Biochemist: The target is the tetracyclin repressor-like C-terminal domain-containing protein from Nannocystis pusilla.

Its sequence is: MSASLRQSLRELWGNLVAGAGKLRGVEAVSFVVRRYLSRSHRDNPGEGCPLPAVVADVAQAGEPVREGLAHELGDYADALAECIADRSAPSRQRALALLSLMYGGLSLARALKGTPVSDEILKSCRDFARQAFRND

The starting minibinder is: RRRKTVAEQQEEVERFAERVARRYARQYAAYEADAGDDPGDAERDIERRVERVKDMVRKFLTHLFRLGLRHRQ

The two are predicted to dock like this:
Amino acid sequence: MSASLRQSLRELWGNLVAGAGKLRGVEAVSFVVRRYLSRSHRDNPGEGCPLPAVVADVAQAGEPVREGLAHELGDYADALAECIADRSAPSRQRALALLSLMYGGLSLARALKGTPVSDEILKSCRDFARQAFRND
Amino acid sequence: RRRKTVAEQQEEVERFAERVARRYARQYAAYEADAGDDPGDAERDIERRVERVKDMVRKFLTHLFRLGLRHRQ
């Protein structure tokens, strides 16, 4: 399978967001977290998001790499905010929080694979995300 | 003291990417090998996974490096 190795978060997360199609709000959040915080994504680190592999070390990677990551995350946060927008306010802050939750959930679940809590983390993060965007 | 050239920075990113990728893949490759039925197949699978992770990390960090250079202006 020539699933191209993703060169940027925009390519990876753009495909994830594009997969959500016309879904918005909590339905879009549910679609996104189901795929990102999946057992398949946990179990196949070479085929998915590179953030868990690199984030802890980015602080020591040099200024251009740090700036590149900041821009990439900002761009994805804007795209995700558009997908999850509620009708009341700019959703960039909520999108950044969702990105952080997804990253943390995946990273922890990968580190704890093979233990019962790994599955609990994936489920807990998915459920929390849906609840947070459903409460209005 | 001396500011590094772009080529020197690029080489540092490549070495960094190799270290990160090797550490990360080793952690997960060893985990999957525990489930293998054939040790030889498990070892070959580990090598493939290590190489995929290395390629992913290298490409991603190179991308971030180039993007950061453009936006430092």

Structural biologist: Every structure and binding effect here comes from prediction, not laboratory measurement.

Biochemist: Is binding gained or reduced with K59S, T62I and L67K in the binder?

Structural biologist: Gained, by prediction, so this mutant becomes the current lead. L67, on the binder's second helix, lies against target G68, H71 and E72. Lysine keeps that packing and adds salt bridges to target E72 and D75, plausibly because its long stem can stand in for leucine while its charged tip reaches the acids. S59 only grazes the target and I62 makes no lasting contact, though neither can be denied a share of the gain.

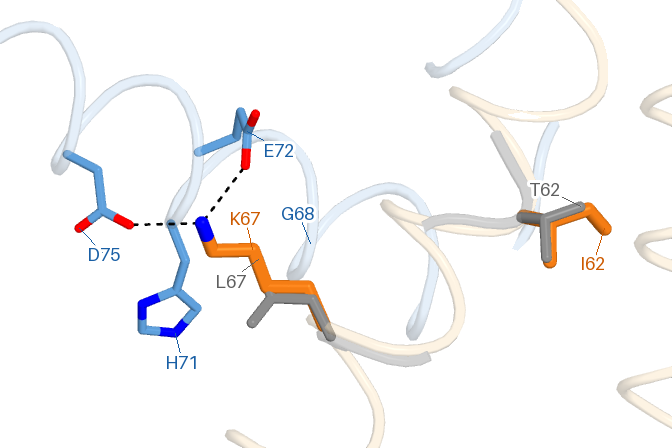
L67K and T62I are shown with target G68, H71, E72 and D75, with old side chains gray, new ones orange and target residues blue. Here and below, any dashes link polar atoms that lie close in one sampled model; the text counts only contacts that most of the models share.

Biochemist: Compare the F16D, L64M, G68N mutant with the current lead: which binds more tightly?

Structural biologist: The current lead, by a wide predicted margin; the mutant has no reliable pose. In the lead, binder F16 on the first helix rests on target D57 and A61, so aspartate could bring like charges together. Binder L64 nestles against target V65, G68, L69 and E72, and asparagine might crowd the spot beside target P64 where the binder has glycine.

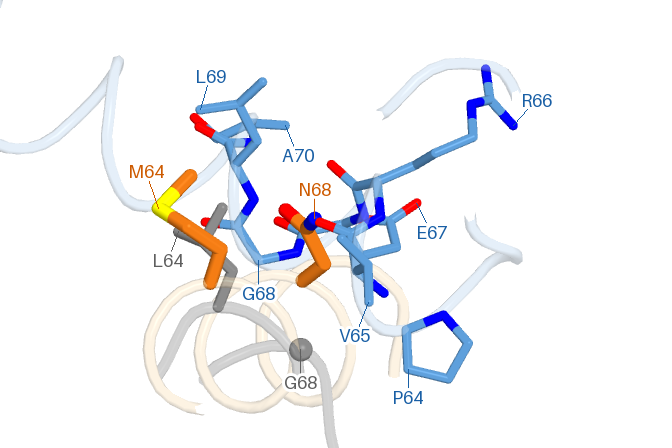
L64M and G68N are overlaid on the earlier pose, with target P64 through A70.

Biochemist: I'm deciding whether to order V53L, F65K, H71T. Does it bind better or worse?

Structural biologist: Much worse in the prediction, with no dependable placement on the target. In the lead, binder V53 touches target G46, the two chains' H71 residues meet, and binder F65 covers target P64 and V65. Putting a charge on that nonpolar patch is my main suspect.

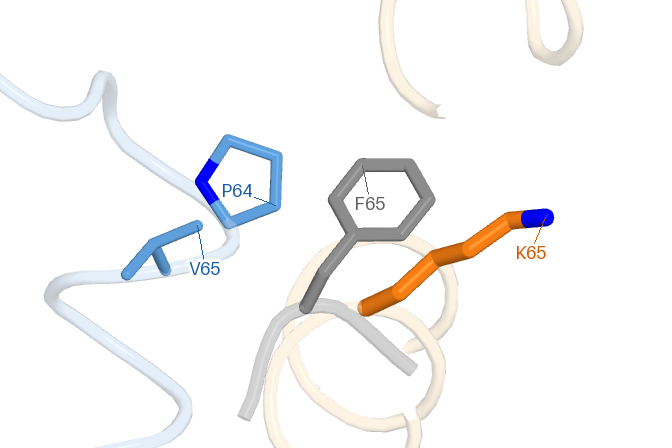
F65K is overlaid on the earlier pose, with target P64 and V65.

Biochemist: Rate V13Y, F16E, R23N and F65W as a modification.

Structural biologist: Harmful, the model suggests. The larger Y13 and W65 keep their predecessors' partners on the target, V65 for both and P64 for W65. But E16 gives up the packing on target D57 and A61, and N23 loses arginine's salt bridge to D57. Abandoning that aspartate could explain the drop.

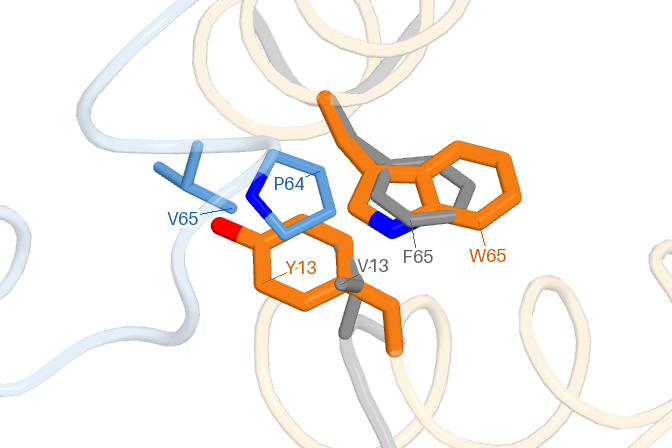
F65W and V13Y are shown with target P64 and V65.

Biochemist: Do R52E, F65A and L69W gain or reduce binding?

Structural biologist: They reduce predicted binding. The charge reversal at binder position 52 trades a salt bridge with target E47 for one with target R6, and W69 sits on target P64 as leucine does. A65 hardly reaches target P64 and V65, so losing the ring's coverage is a likely cost.

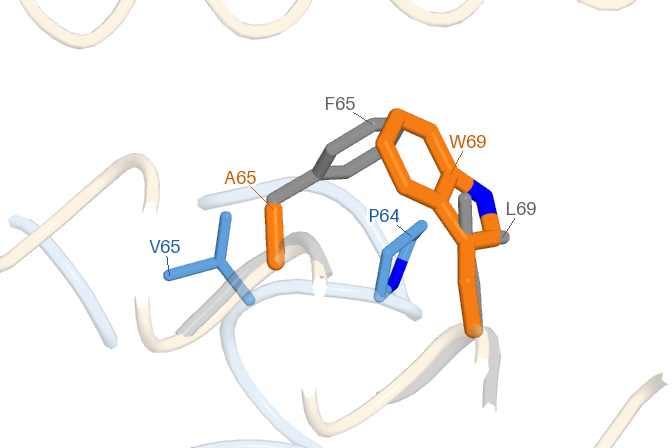
F65A and L69W are shown with target P64 and V65.

Biochemist: Which binds more tightly, the current lead or F16L, R23Y, F60M, L61G?

Structural biologist: The lead is predicted to, by far, and the mutant cannot be placed with confidence. Binder F60 normally fits against target P50, L51, V54 and E72, with L61 also on V54. Methionine lacks the flat ring, while glycine removes a side chain and may loosen the helix. The substitutions at 16 and 23 also alter residues that hold target D57, so the blame could be shared.

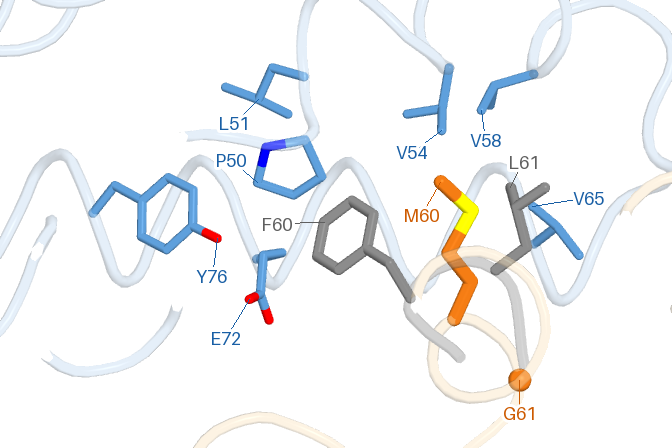
F60M and L61G are overlaid on the earlier pose, with target residues including P50, L51 and V54.

Biochemist: Suppose I order R23K, F60V, H63N. Better or worse?

Structural biologist: Far worse, as modelled. K23 preserves the salt bridge to target D57. However, V60 reaches target L9 and P50 while letting go of L51, V54 and E72, and N63 loses histidine's hydrogen bond to E72, only brushing target S8. The shorter side chains seem unable to span this surface.

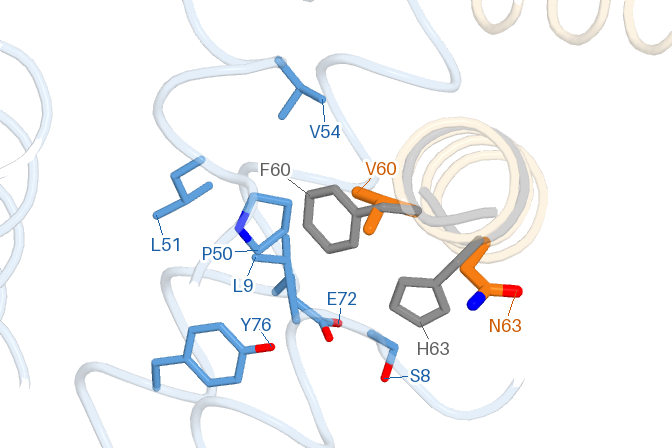
F60V and H63N are shown with target residues including L9, P50, L51, V54 and E72.

Biochemist: How do you rate Y31D, V57I and K67L?

Structural biologist: Harmful, most likely, going by the prediction. I57 packs more fully on target V54 than valine does, but D31 surrenders tyrosine's packing on target P45 and its hydrogen bonds to target K113 and the R42 backbone. Returning to L67 keeps the packing and removes the salt bridges to target E72 and D75. That fits a role for the lysine's charge without isolating it.

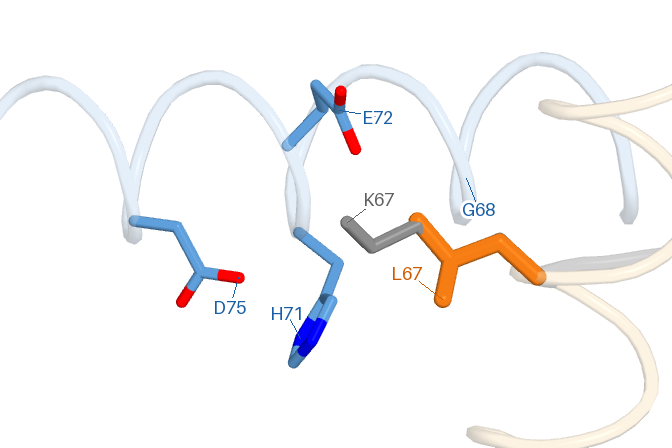
K67L is shown with target G68, H71, E72 and D75.

Biochemist: Is binding gained or reduced with F16L, Y28F and F65W?

Structural biologist: Reduced, in the model. L16 still meets target A61 but no longer D57. F28 stays on target P45, and W65 on target P64 and V65. Elsewhere, binder V13 and Y31 lose contacts, so even these conservative substitutions may disturb how the first helix sits.

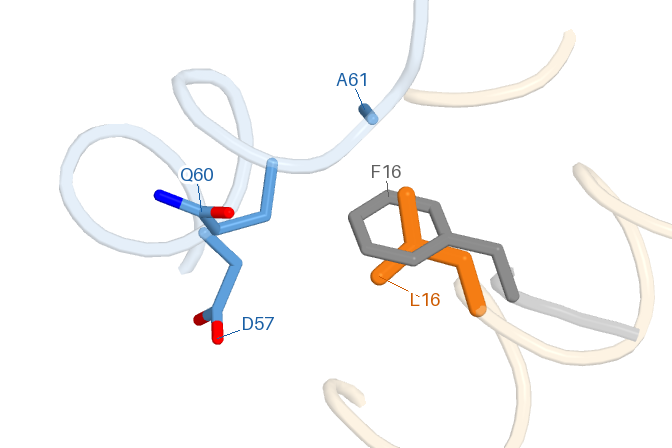
F16L is shown with target D57, Q60 and A61.

Biochemist: Compare R3P, E32L, A35R, G68A with the current lead. Which binds more tightly?

Structural biologist: The mutant is predicted to, and all four substitutions carry forward. Where the binder's glycine scarcely touches the target, A68 packs on target P64 and E67; a methyl group may fill a small gap and also steady the helix. R35 adds a hydrogen bond to the target D43 backbone, despite approaching the like charge of target K113. P3 and L32 have no persistent contact, and binder R72 gains a salt bridge to target E67. I can't assign the gain to one change.

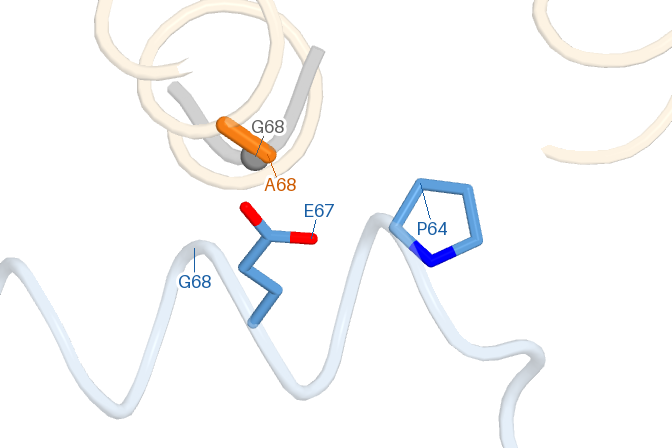
G68A is shown with target P64, E67 and G68.

Biochemist: If I order R23K, R49K, M56W, H71S, should I expect better or worse binding?

Structural biologist: Expect much worse. Binder M56 rests on target L5 and P50, whereas tryptophan reaches L9, P50, L51, V54 and L69 and hydrogen bonds to Y76. K23 keeps its salt bridge to target D57, K49 gains one to target E47, and S71 loses touch with target H71. Meanwhile the pose shifts, and binder V13, Y24 and Y28 lose packing. The bulky ring may win its contacts by displacing the rest of the binder.

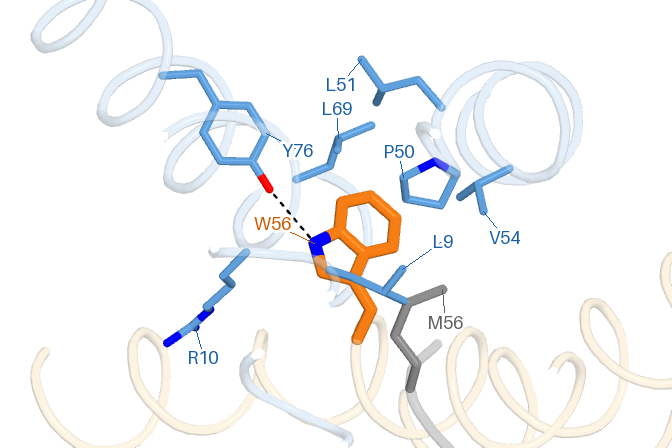
M56W is shown with the old binder overlaid on the new pose, near target residues including L9, P50, L51 and Y76.

Biochemist: Rate the combination Y28W, R35Y, M56L, L61M.

Structural biologist: Harmful, as computed. W28 moves from tyrosine's place on target P45 and G46 to target R110, and Y35 packs on target D43 without arginine's hydrogen bond. L56 and M61 keep the old contacts, adding target G46 and V65 respectively. The cost may therefore lie on the first helix, where binder Y31 also loses its hydrogen bond to target K113.

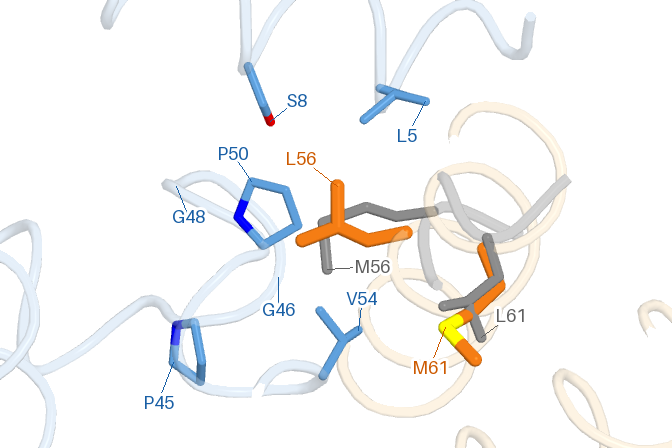
M56L and L61M are shown with target residues including L5, G46, P50 and V54.

Biochemist: With V53I, M56Y and K67R, is binding gained or reduced?

Structural biologist: Predicted binding is reduced. I53 stays on target G46. Y56 keeps target L5 and P50 and adds a hydrogen bond to the G48 backbone. R67 retains the salt bridges to target E72 and D75 and adds a hydrogen bond to the target H71 backbone. These contacts don't account for the loss.

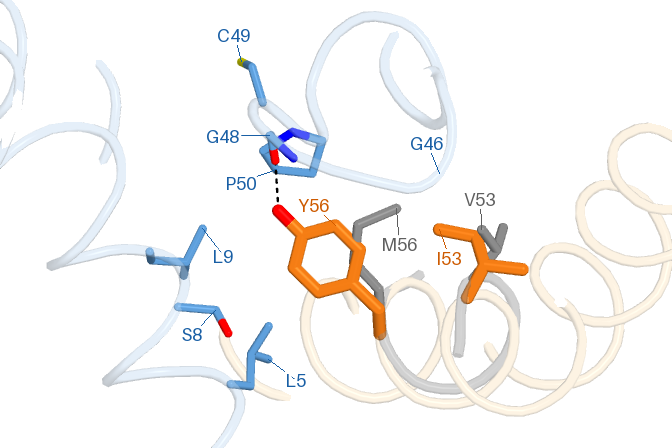
M56Y and V53I are shown with target residues including L5, G46, G48 and P50.

Biochemist: Between E14K, A21G, Y24K, V53L and the current lead, which is tighter?

Structural biologist: The mutant, by prediction, and it becomes the current lead. Binder Y24 simply packs on target A53, while lysine hydrogen bonds to that residue's backbone and forms a salt bridge with target D57, an acid well suited to a positive partner. L53 extends valine's contact with target G46 to P45. K14 and G21 make no stable contact. V53L also appears in the much weaker mutant containing F65K and H71T, so its companions evidently matter.

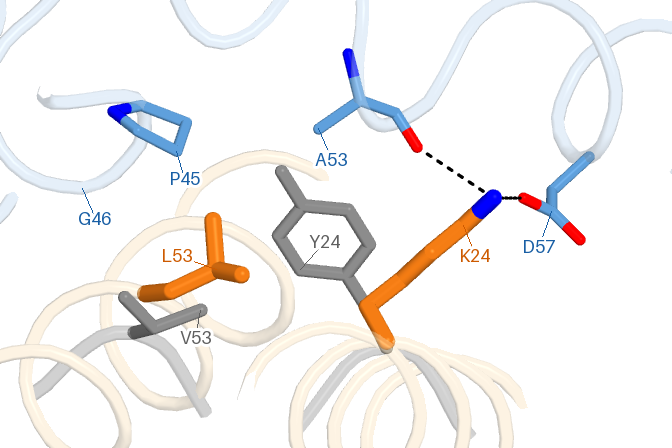
Y24K and V53L are shown with target P45, G46, A53 and D57.

Biochemist: I'm considering ordering R48F, R52Q, L53V, A68K. Better or worse?

Structural biologist: Far worse in the model, which finds no convincing pose. Binder R48 and R52 both form salt bridges with target E47 in the lead, and neither replacement is charged. Valine shortens the side chain resting on target P45 and G46, and lysine may be too large for alanine's place beside target P64 and E67.

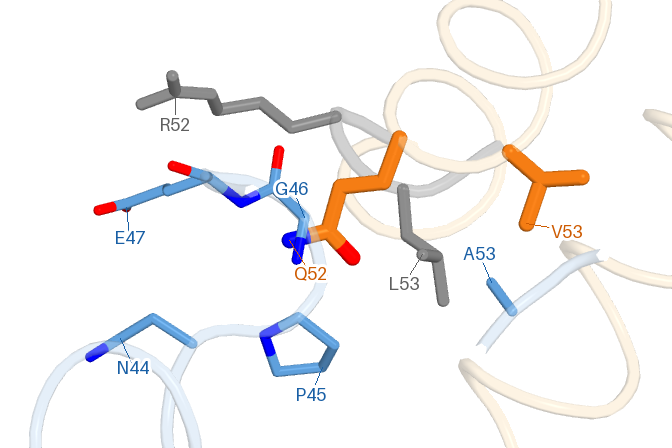
R52Q and L53V are overlaid on the earlier pose, with target N44 through E47 and A53.

Biochemist: What rating do R52K, S59A, F60Y and K67P get?

Structural biologist: Very harmful, by prediction, and no pose is trustworthy. Proline removes the charge facing target E72 and D75 and probably distorts the helix. Tyrosine adds a hydroxyl to the ring that sits among target P50, L51 and V54. The substitutions facing target E47 and L5, R52K and S59A, look milder, but their effects can't be separated.

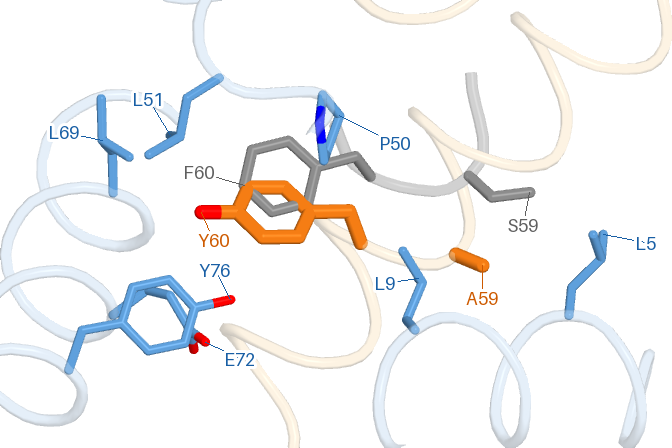
F60Y and S59A are shown with target residues including L5, P50, L51 and E72.

Biochemist: Is binding gained or reduced with V13I, S59A, L64M and A68Y?

Structural biologist: Reduced, the prediction says. A59, M64 and Y68 keep the same target partners, but I13 only skims target V65, where valine packs. Binder R72 loses its salt bridge to target E67, perhaps because Y68 crowds it, and binder Y31 and F60 lose their packing on target K113 and E72 respectively.

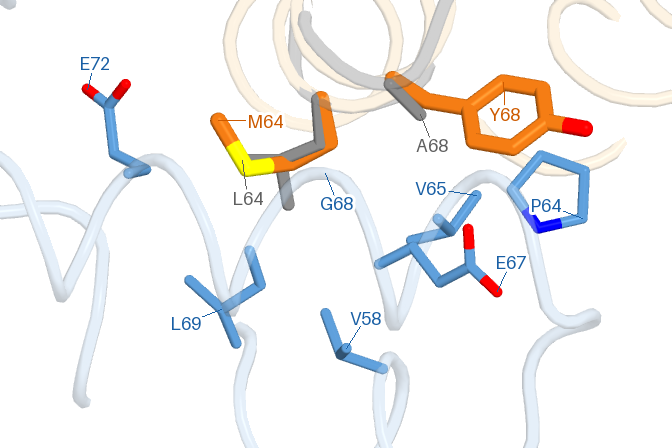
L64M and A68Y are shown with target residues including P64, V65, E67 and L69.

Biochemist: Which design comes out best overall?

Structural biologist: The one combining K59S, T62I and L67K with R3P, E32L, A35R and G68A, then E14K, A21G, Y24K and V53L. It is predicted to bind far better than the start, with a confidently modelled interface.

Its sequence is: RRPKTVAEQQEEVKRFAERVGRRKARQYAAYLADRGDDPGDAERDIERRVERLKDMVRSFLIHLFRKALRHRQ

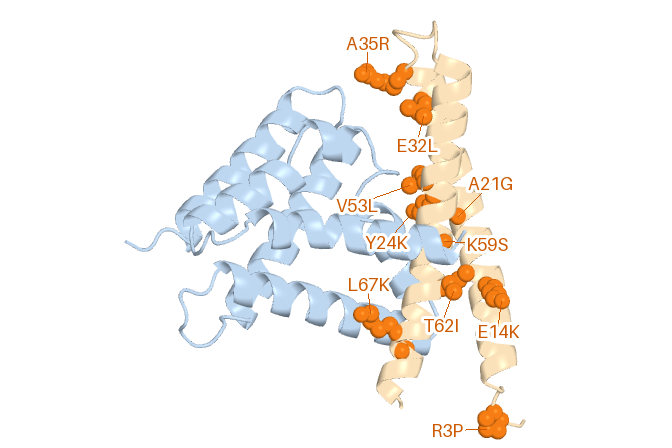
The whole final complex shows the target in pale blue, the binder in pale orange and side chains differing from the start as orange spheres.

Biochemist: So what does this target want from a binder?

Structural biologist: The predictions favor a nonpolar center bordered by positive charges. On the binder's second helix, F60 covers target P50, L51 and V54, L64 and F65 cover the stretch from target P64 to L69, and L53 and M56 meet the target's P45 to P50 loop. A small alanine suits position 68. On the first helix, F16 rests on target D57 and A61, with Y28 and Y31 on target P45 and K113.

Around these, the favored design pairs binder R23 and K24 with target D57, R48 and R52 with target E47, K67 with target E72 and D75, and R72 with target E67. Binder H63 adds a hydrogen bond to target E72.

The predictions argue against replacing F16, F60 or F65, putting acids near target D57, stripping those positive charges, adding bulky rings at 56 or 68, or placing proline or glycine at contact positions in the second helix. Since every mutant combines substitutions, these preferences are inferences, and extra contacts alone do not ensure better predicted binding.